Biochemist: The target is a terpene synthase N-terminal domain-containing protein from Triticum, with the sequence MKTRRDKLKKDVLLLFKTCTNNLDRMTLVDVVQRLGIEHLFEEQTATALTDIHRSEFNSSNLHDVSLRFRLLREHGLWVSPGIHIHI

The starting design is a 64-residue minibinder: NSSKAKRIKLIIKIVLAAASLRIEELIEEVEEEAEEGGDEELEEELEILKKAREILDDQLKALN

Modelled complex:
């Protein structure tokens, strides 16, 4: 018999695996962080943000650009502010 | 196209799953404090958290 916590943790781990595009992955990381459970998913968060940091990112959506900038900065990954400033 | 609908459903699933896990952590913490016994306020907190757990469970089942 599996504990309820273990089942719920597996559900979130599956979300890290099934969220393959960068916007969905950023949303997942943001929610996990804001709801106070990032401590359970430090490896998955670091892997996702490292991959996002290395990815080519071209978006005219200010919300998506700002989210990427904030998440990467909060985790110590340098982001050029040039795209963010050019409106 | 259901692309926007799929994304909204995904966001809701992410929020519900993460909130359910956080609520479960909080229940475990309050249960540990309540083991010392005699604290009516802690027992009321635990009841509220368990009700929240039921609501989140129902919403997760409805989503799938």
């Amino acid at each position: 018999m599996k504990t309820r916590r273990d089942k719920l943790k597996k559900d979130v781990l599956l979300l890290f695996k099934t969220c393959t595009n960068n916007l969905d992955r950023m949303t997942l990381v943001d929610v996990v962080q804001r709801l106070g459970i990032e401590h359970l998913f430090e490896e998955q968060t670091a892997t996702a943000l490292t991959d996002i940091h290395r990815s080519e990112f071209n978006s005219s959506n200010l919300h998506d650009v700002s989210l990427r900038f904030r998440l990467l900065r909060e985790h110590g990954l340098w982001v050029s502010p040039g795209i963010h400033i050019h409106i | 196209n259901s692309s926007k609908a799929k994304r909204i459903k995904l966001i809701i699933k992410i929020v519900l799953a993460a909130a359910s896990l956080r609520i479960e952590e909080l229940i475990e913490e309050v249960e540990e404090e309540a083991e010392e016994g005699g604290d009516e306020e802690l027992e009321e907190e635990l009841e509220i958290l368990k009700k929240a757990r039921e609501i989140l469970d129902d919403q997760l089942k409805a989503l799938n």

How does it sit?

Structural biologist: The structures and binding outcomes here are all computed, and none is measured. The binder's first helix lies across a largely helical site. Its Ile14, Val15 and Leu21 meet a hydrophobic patch that includes target Leu8, Leu15, Val31 and Ile37. At one end, binder Arg7 pairs with target Asp24. At the other, binder Glu24 and second-helix Asp57 pair with target Arg4, and Glu25 and Glu28 with target Arg5.

Biochemist: Does Ala17Thr, in the first helix, gain or lose affinity?

Structural biologist: It gains predicted affinity and becomes the baseline. Alanine only grazes target Val12 and Leu15, whereas threonine rests against Asp11 and Leu15. A small side chain with both a methyl and a hydroxyl plausibly suits this border between polar and greasy surface.

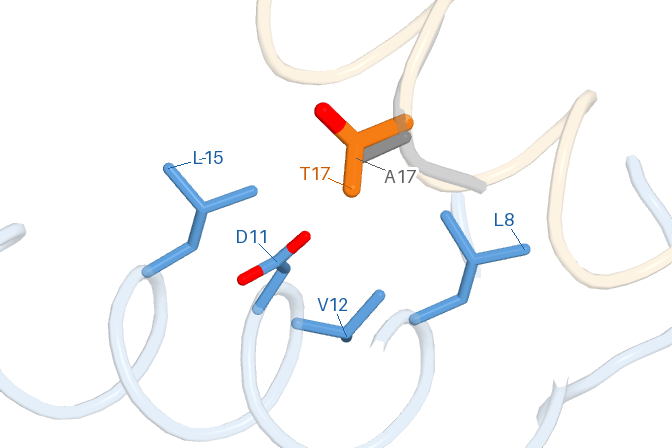
Ala17Thr beside target Leu8, Asp11, Val12 and Leu15, with the old side chain gray, the new one orange and the target's residues blue. Only one of the repeated predictions is pictured each time, with dashes for its possible hydrogen bonds; the description keeps to bonds found in a majority of the models.

Biochemist: How does affinity change with Thr17Ile/Arg53Gln?

Structural biologist: Predicted affinity falls, so the baseline stays. Isoleucine touches the same target Asp11 and Leu15. On the second helix, Gln53 still lies against target Arg4, without the like charge. Those contacts don't explain the loss, and either mutation could be responsible.

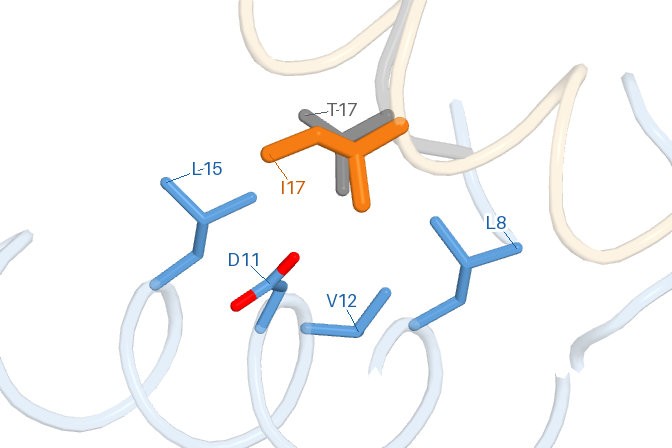
Thr17Ile with target Leu8, Asp11, Val12 and Leu15.

Biochemist: Would the binder bind better or worse after Ala19Lys?

Structural biologist: Neither, it is expected to be similar, and Ala19 stays. Lysine's long chain reaches from the first helix to lie on target Leu35, which alanine only brushes, but the extra contact brings no evident benefit.

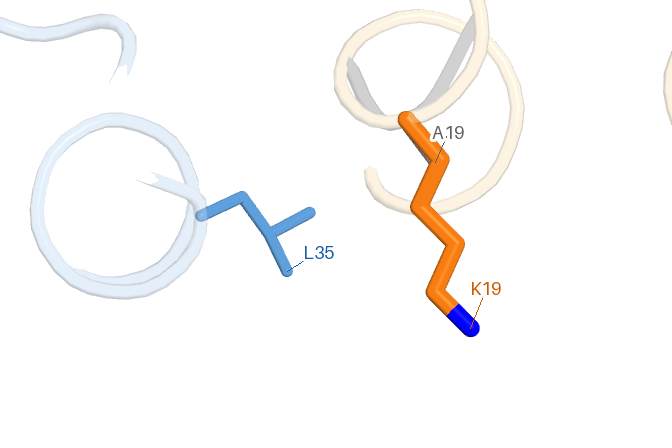
Ala19Lys with target Leu35.

Biochemist: Is Ser3Pro a gain or a loss?

Structural biologist: Neither; modelled affinity is conserved, and the baseline is unchanged. Neither residue has a lasting contact with the target, and proline is often tolerated this near the start of a helix.

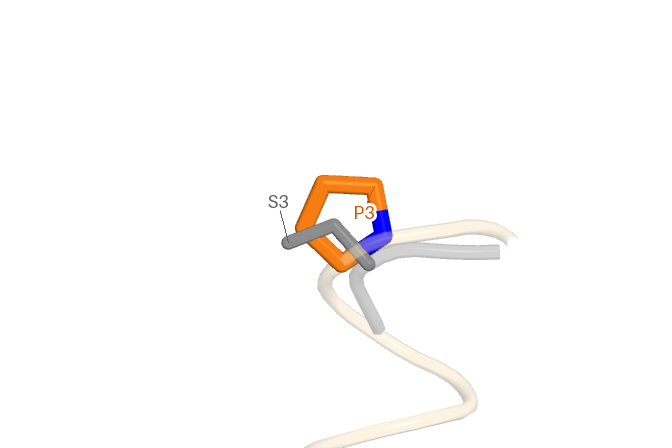
Ser3Pro, with no target residue near enough to draw.

Biochemist: What does Thr17Glu do to affinity?

Structural biologist: Predicted affinity falls sharply, so threonine stays. Glutamate leaves target Leu15 and lies against Lys7, Leu8 and Asp11, putting two negative charges together. The pose shifts: binder Arg7 loses its hydrogen bond to target Thr27, and binder Leu10 leaves Cys19 while picking up Leu14 and Leu15. Repulsion from Asp11 is a likely cause.

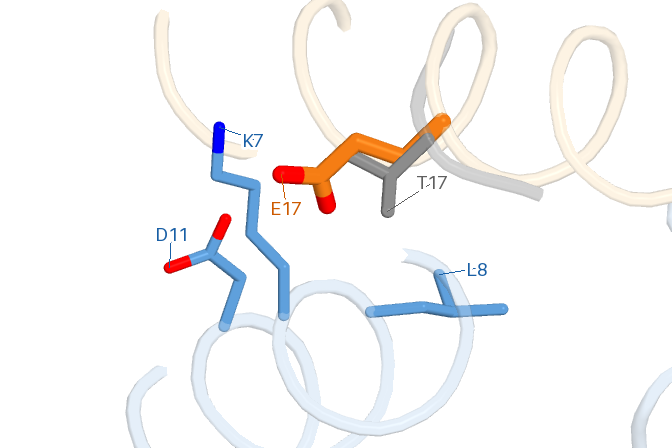
Thr17Glu with target Lys7, Leu8 and Asp11, the old binder overlaid on the new pose.

Biochemist: Better or worse with Glu25Lys/Glu31Met?

Structural biologist: Much worse in the prediction, and neither is kept. In the baseline, Glu25 hydrogen-bonds to target His39, while Glu31, further along the helix, makes no regular contact. The mutant cannot be placed reliably. Lysine near target Arg5 could be repelled, but the methionine's part is unknown.

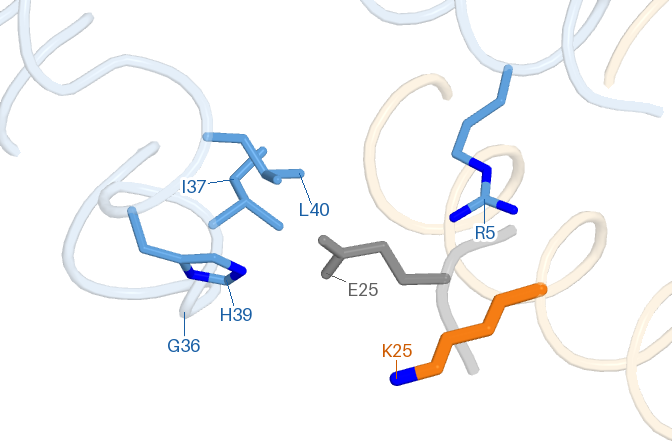
Glu25Lys with target Arg5, Ile37, His39 and Leu40.

Biochemist: Does Glu43Lys gain or lose affinity?

Structural biologist: Computed affinity is conserved, and Glu43 stays. This second-helix position has no persistent target contact with either side chain, which probably explains why reversing its charge matters so little.

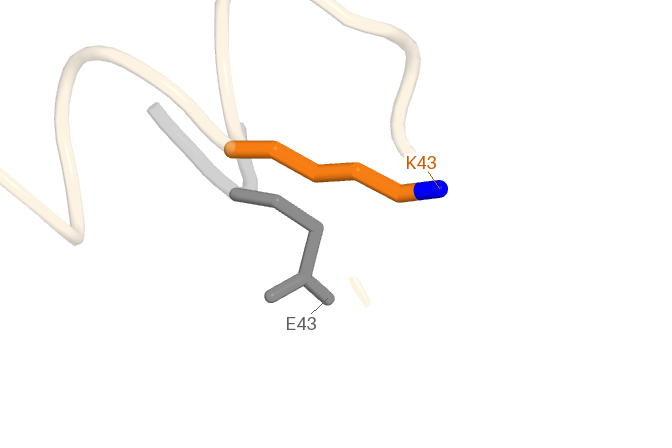
Glu43Lys, with no target residue within drawing range.

Biochemist: How does affinity respond to Leu10Phe/Arg53Tyr?

Structural biologist: Predicted affinity falls, and the baseline stands. Leu10, in the first helix, touches target Cys19 and Asp24; phenylalanine keeps only Asp24. Tyr53 stays against target Arg4 and adds Leu8. Meanwhile binder Thr17 loses target Leu15, and binder Asp57 loses its salt bridge to Arg4. The rings may disturb the neighbouring fit, though I can't separate their effects.

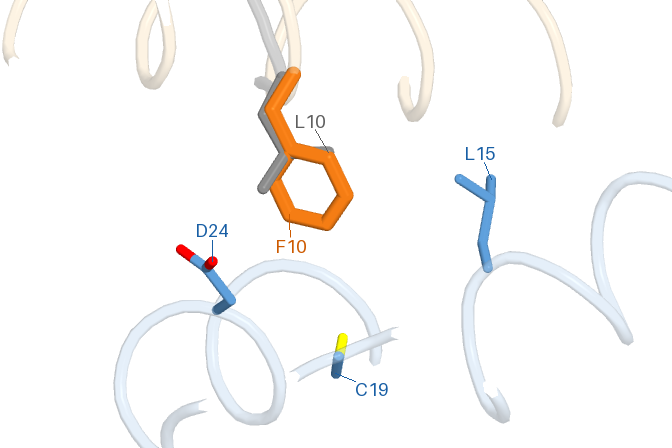
Leu10Phe with target Leu15, Cys19 and Asp24.

Biochemist: Would Glu24Lys bind better or worse?

Structural biologist: Far worse, by the prediction, so glutamate stays. Binder Glu24 nestles against target Arg4, Arg5 and Leu8 and forms a salt bridge with Arg4. With lysine, no dependable binding arrangement emerges. The likely reason is that a positive charge now faces two arginines.

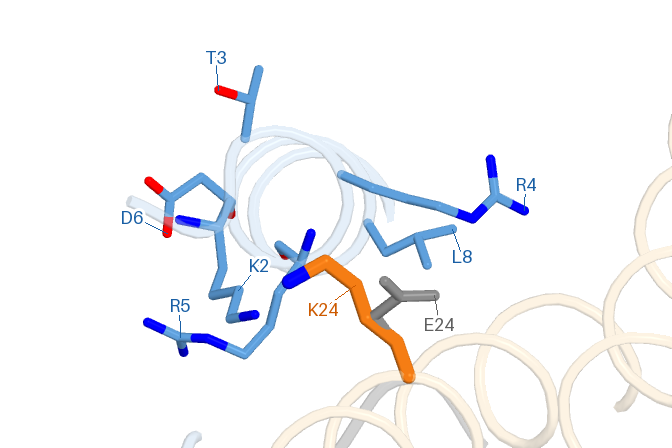
Glu24Lys with target Arg4, Arg5 and Leu8, the mutant overlaid on the earlier design's pose.

Biochemist: Does Glu28Ala gain or lose?

Structural biologist: Neither; expected affinity is conserved, and the baseline keeps Glu28. One helical turn beyond Glu24, it forms a salt bridge with target Arg5, a contact that alanine gives up. Salt bridges at an interface's rim often contribute little because water competes for both partners, and that may apply here.

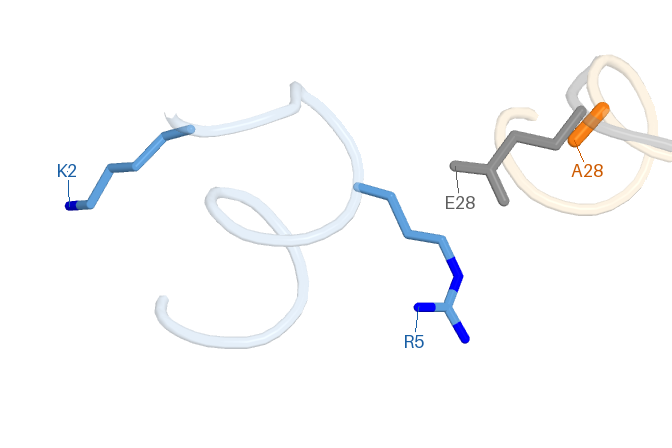
Glu28Ala with target Lys2 and Arg5.

Biochemist: What happens to affinity with Val15Ser/Arg53Lys?

Structural biologist: Predicted affinity drops steeply, and both are discarded. Val15 sits on target Val31, while serine just skims Val31 and Leu35. Lys53 keeps the like charge near target Arg4 but loses the packing. Binder Ile14 and Thr17 pick up target Val12, but Thr17 leaves Asp11, Leu10 leaves Cys19, and the bridge from binder Arg7 to Asp24 breaks. Lost hydrophobic cover on Val31 could contribute, as could the lysine.

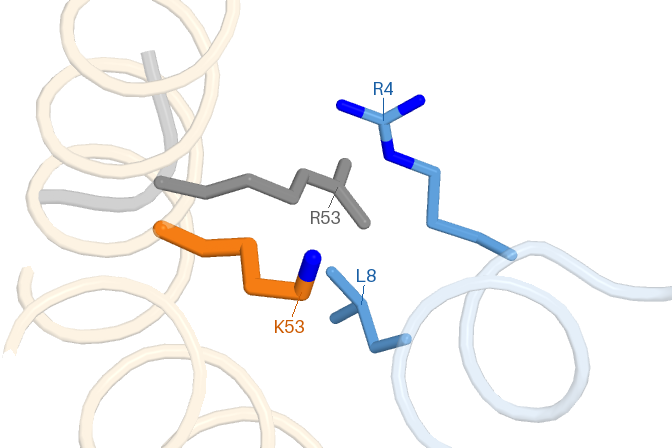
Arg53Lys with target Arg4 and Leu8.

Biochemist: Better or worse after Arg22Gln/Asp57Phe?

Structural biologist: Much worse as modelled, so the baseline holds. Binder Arg22 lies against target Ile37, and Asp57 pairs with target Arg4. The mutant has no trustworthy pose to inspect. Phenylalanine cannot form that salt bridge, and the shorter glutamine may cover Ile37 less well, so either could matter.

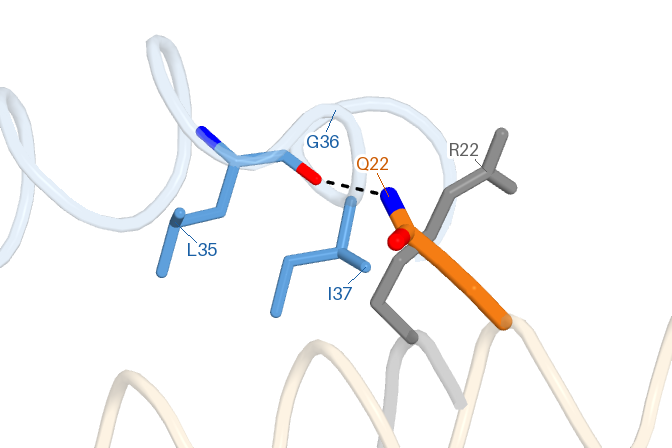
Arg22Gln with target Leu35, Gly36 and Ile37.

Biochemist: Is affinity gained or lost with Ile14Thr/Glu25Asp?

Structural biologist: A great deal of predicted affinity is lost, and neither is carried forward. Thr14 touches the same target Leu15, Leu28 and Val31 as isoleucine, but brings a hydroxyl into a greasy spot, which may be costly. Asp25 trades the His39 hydrogen bond for a salt bridge to target Arg5, while binder Glu28 loses its own bridge there and Leu10 leaves Cys19. Neither mutation can be blamed alone.

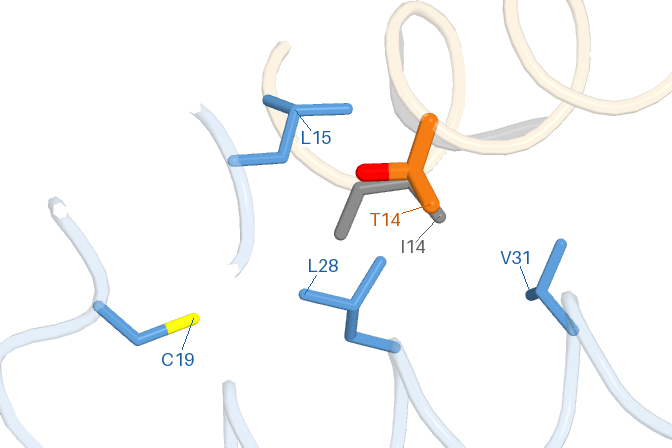
Ile14Thr with target Leu15, Cys19, Leu28 and Val31.

Biochemist: How does Leu21Lys/Glu24Gln change affinity?

Structural biologist: Predicted affinity falls a long way, leaving the baseline in place. Binder Leu21 fits among target Leu8, Ile37, Leu40 and Phe41, an unfriendly setting for a charge. Glutamine keeps roughly the shape of Glu24 but lacks the charge that pairs with target Arg4. Both plausibly hurt, though the mutant's placement is too uncertain to show how.

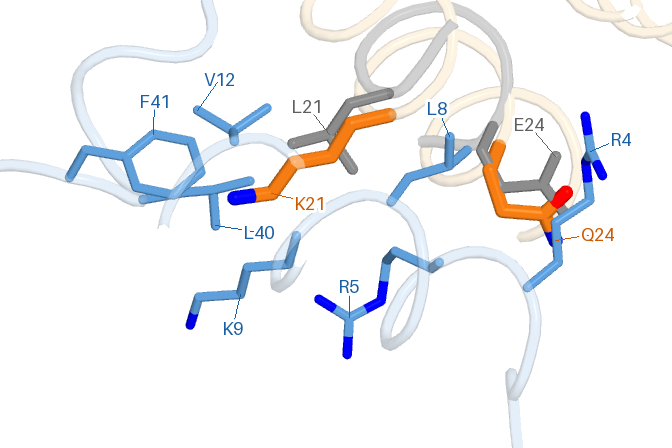
Leu21Lys/Glu24Gln with target Arg4, Arg5, Leu8, Leu40 and Phe41, the mutant overlaid on the earlier design's pose.

Biochemist: Would Glu28Arg/Arg53Ile bind better or worse?

Structural biologist: It is expected to bind far worse and is set aside. Arg28 turns the salt bridge with target Arg5 into a meeting of like charges. Ile53 still touches target Arg4, now without a charge, and binder Leu10 loses Cys19. Since alanine at 28 is tolerated, the lost bridge alone seems insufficient; the new repulsion, the replacement of Arg53, or both may be responsible.

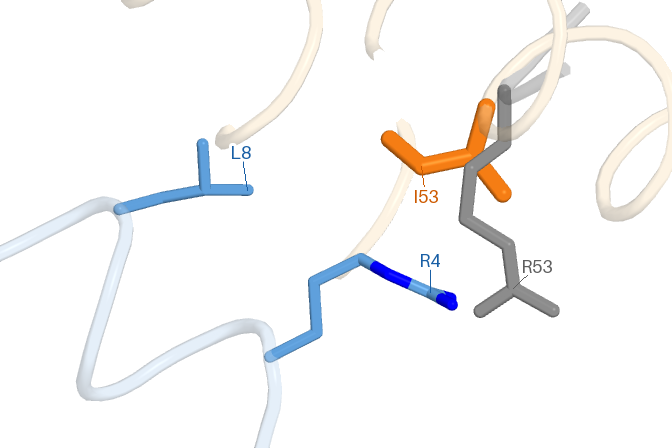
Arg53Ile with target Arg4 and Leu8.

Biochemist: Does Asn1Pro/Glu25Ile gain or lose affinity?

Structural biologist: It gains predicted affinity and becomes the new baseline. The binder's first residue has no settled target contact before or after. Ile25 gives up the hydrogen bond to target His39 and leans on Arg5, while binder Leu21 loses touch with Leu40. Isoleucine may suit the hydrocarbon stretch of that arginine, but no mutant separates its effect from the proline's.

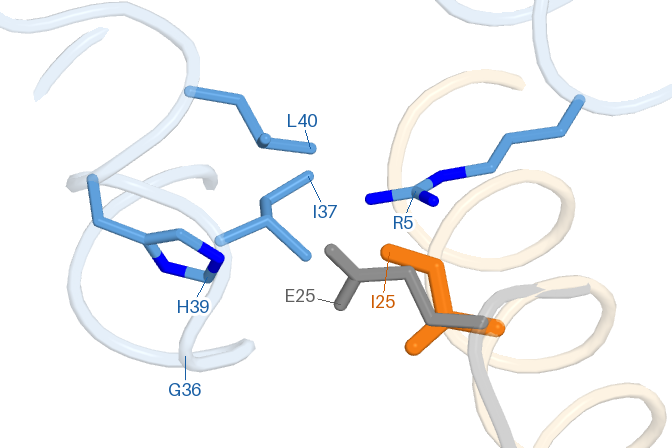
Glu25Ile with target Arg5, Ile37, His39 and Leu40.

Biochemist: What does Ala18Val do to affinity?

Structural biologist: Predicted affinity holds steady, so Ala18 stays. From the middle of the first helix, alanine lightly touches target Val12, Val31, Leu35 and Ile37. Valine presses against these and Val32, and binder Arg22 gains a hydrogen bond to the Leu35 backbone. The contacts don't explain why the fuller fit brings no gain.

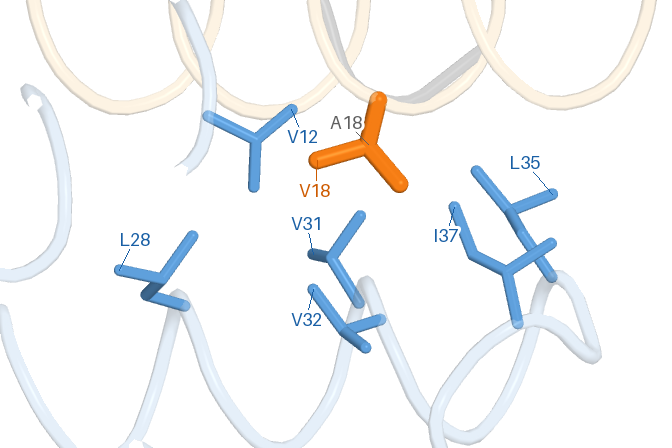
Ala18Val with target Val12, Leu28, Val31, Val32, Leu35 and Ile37.

Biochemist: Which design is best overall?

Structural biologist: Asn1Pro/Ala17Thr/Glu25Ile, which has a confidently modelled interface and is predicted to bind better than the start. Its sequence is PSSKAKRIKLIIKIVLTAASLRIEILIEEVEEEAEEGGDEELEEELEILKKAREILDDQLKALN

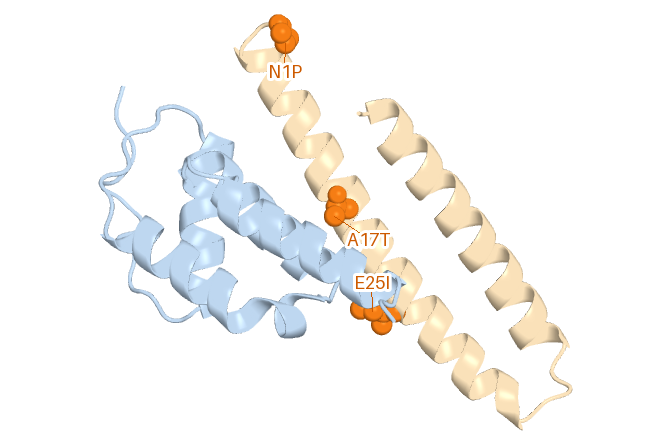
The whole final complex, with the target pale blue, the binder pale orange and the side chains that differ from the start as orange spheres.

Biochemist: So what does this target want from a binder?

Structural biologist: The predictions favor a helix with a hydrophobic face: Leu10 by target Cys19, Ile14 and Val15 over Val31, and Leu21 among Leu8, Ile37 and Phe41. The evidence for those comes from paired mutations, so it is suggestive. Single mutations make a firmer case for small, uncharged threonine at 17, beside target Asp11 and Leu15, and for glutamate over lysine at 24, facing Arg4.

Around that core, the best design keeps Arg7 paired with target Asp24, Arg22 on Ile37 and Asp57 paired with Arg4, and puts isoleucine at 25 against Arg5. It also keeps Arg53 despite the nearby like charge; every mutant replacing it fares worse, though each carries another mutation. Binder positions 3, 18, 19 and 43 accept the changes tried, and 28 accepts alanine.

The predictions argue against an acid at 17, a positive charge at 24 and probably at 25 or 28, and probably polar side chains at 14, 15 or 21.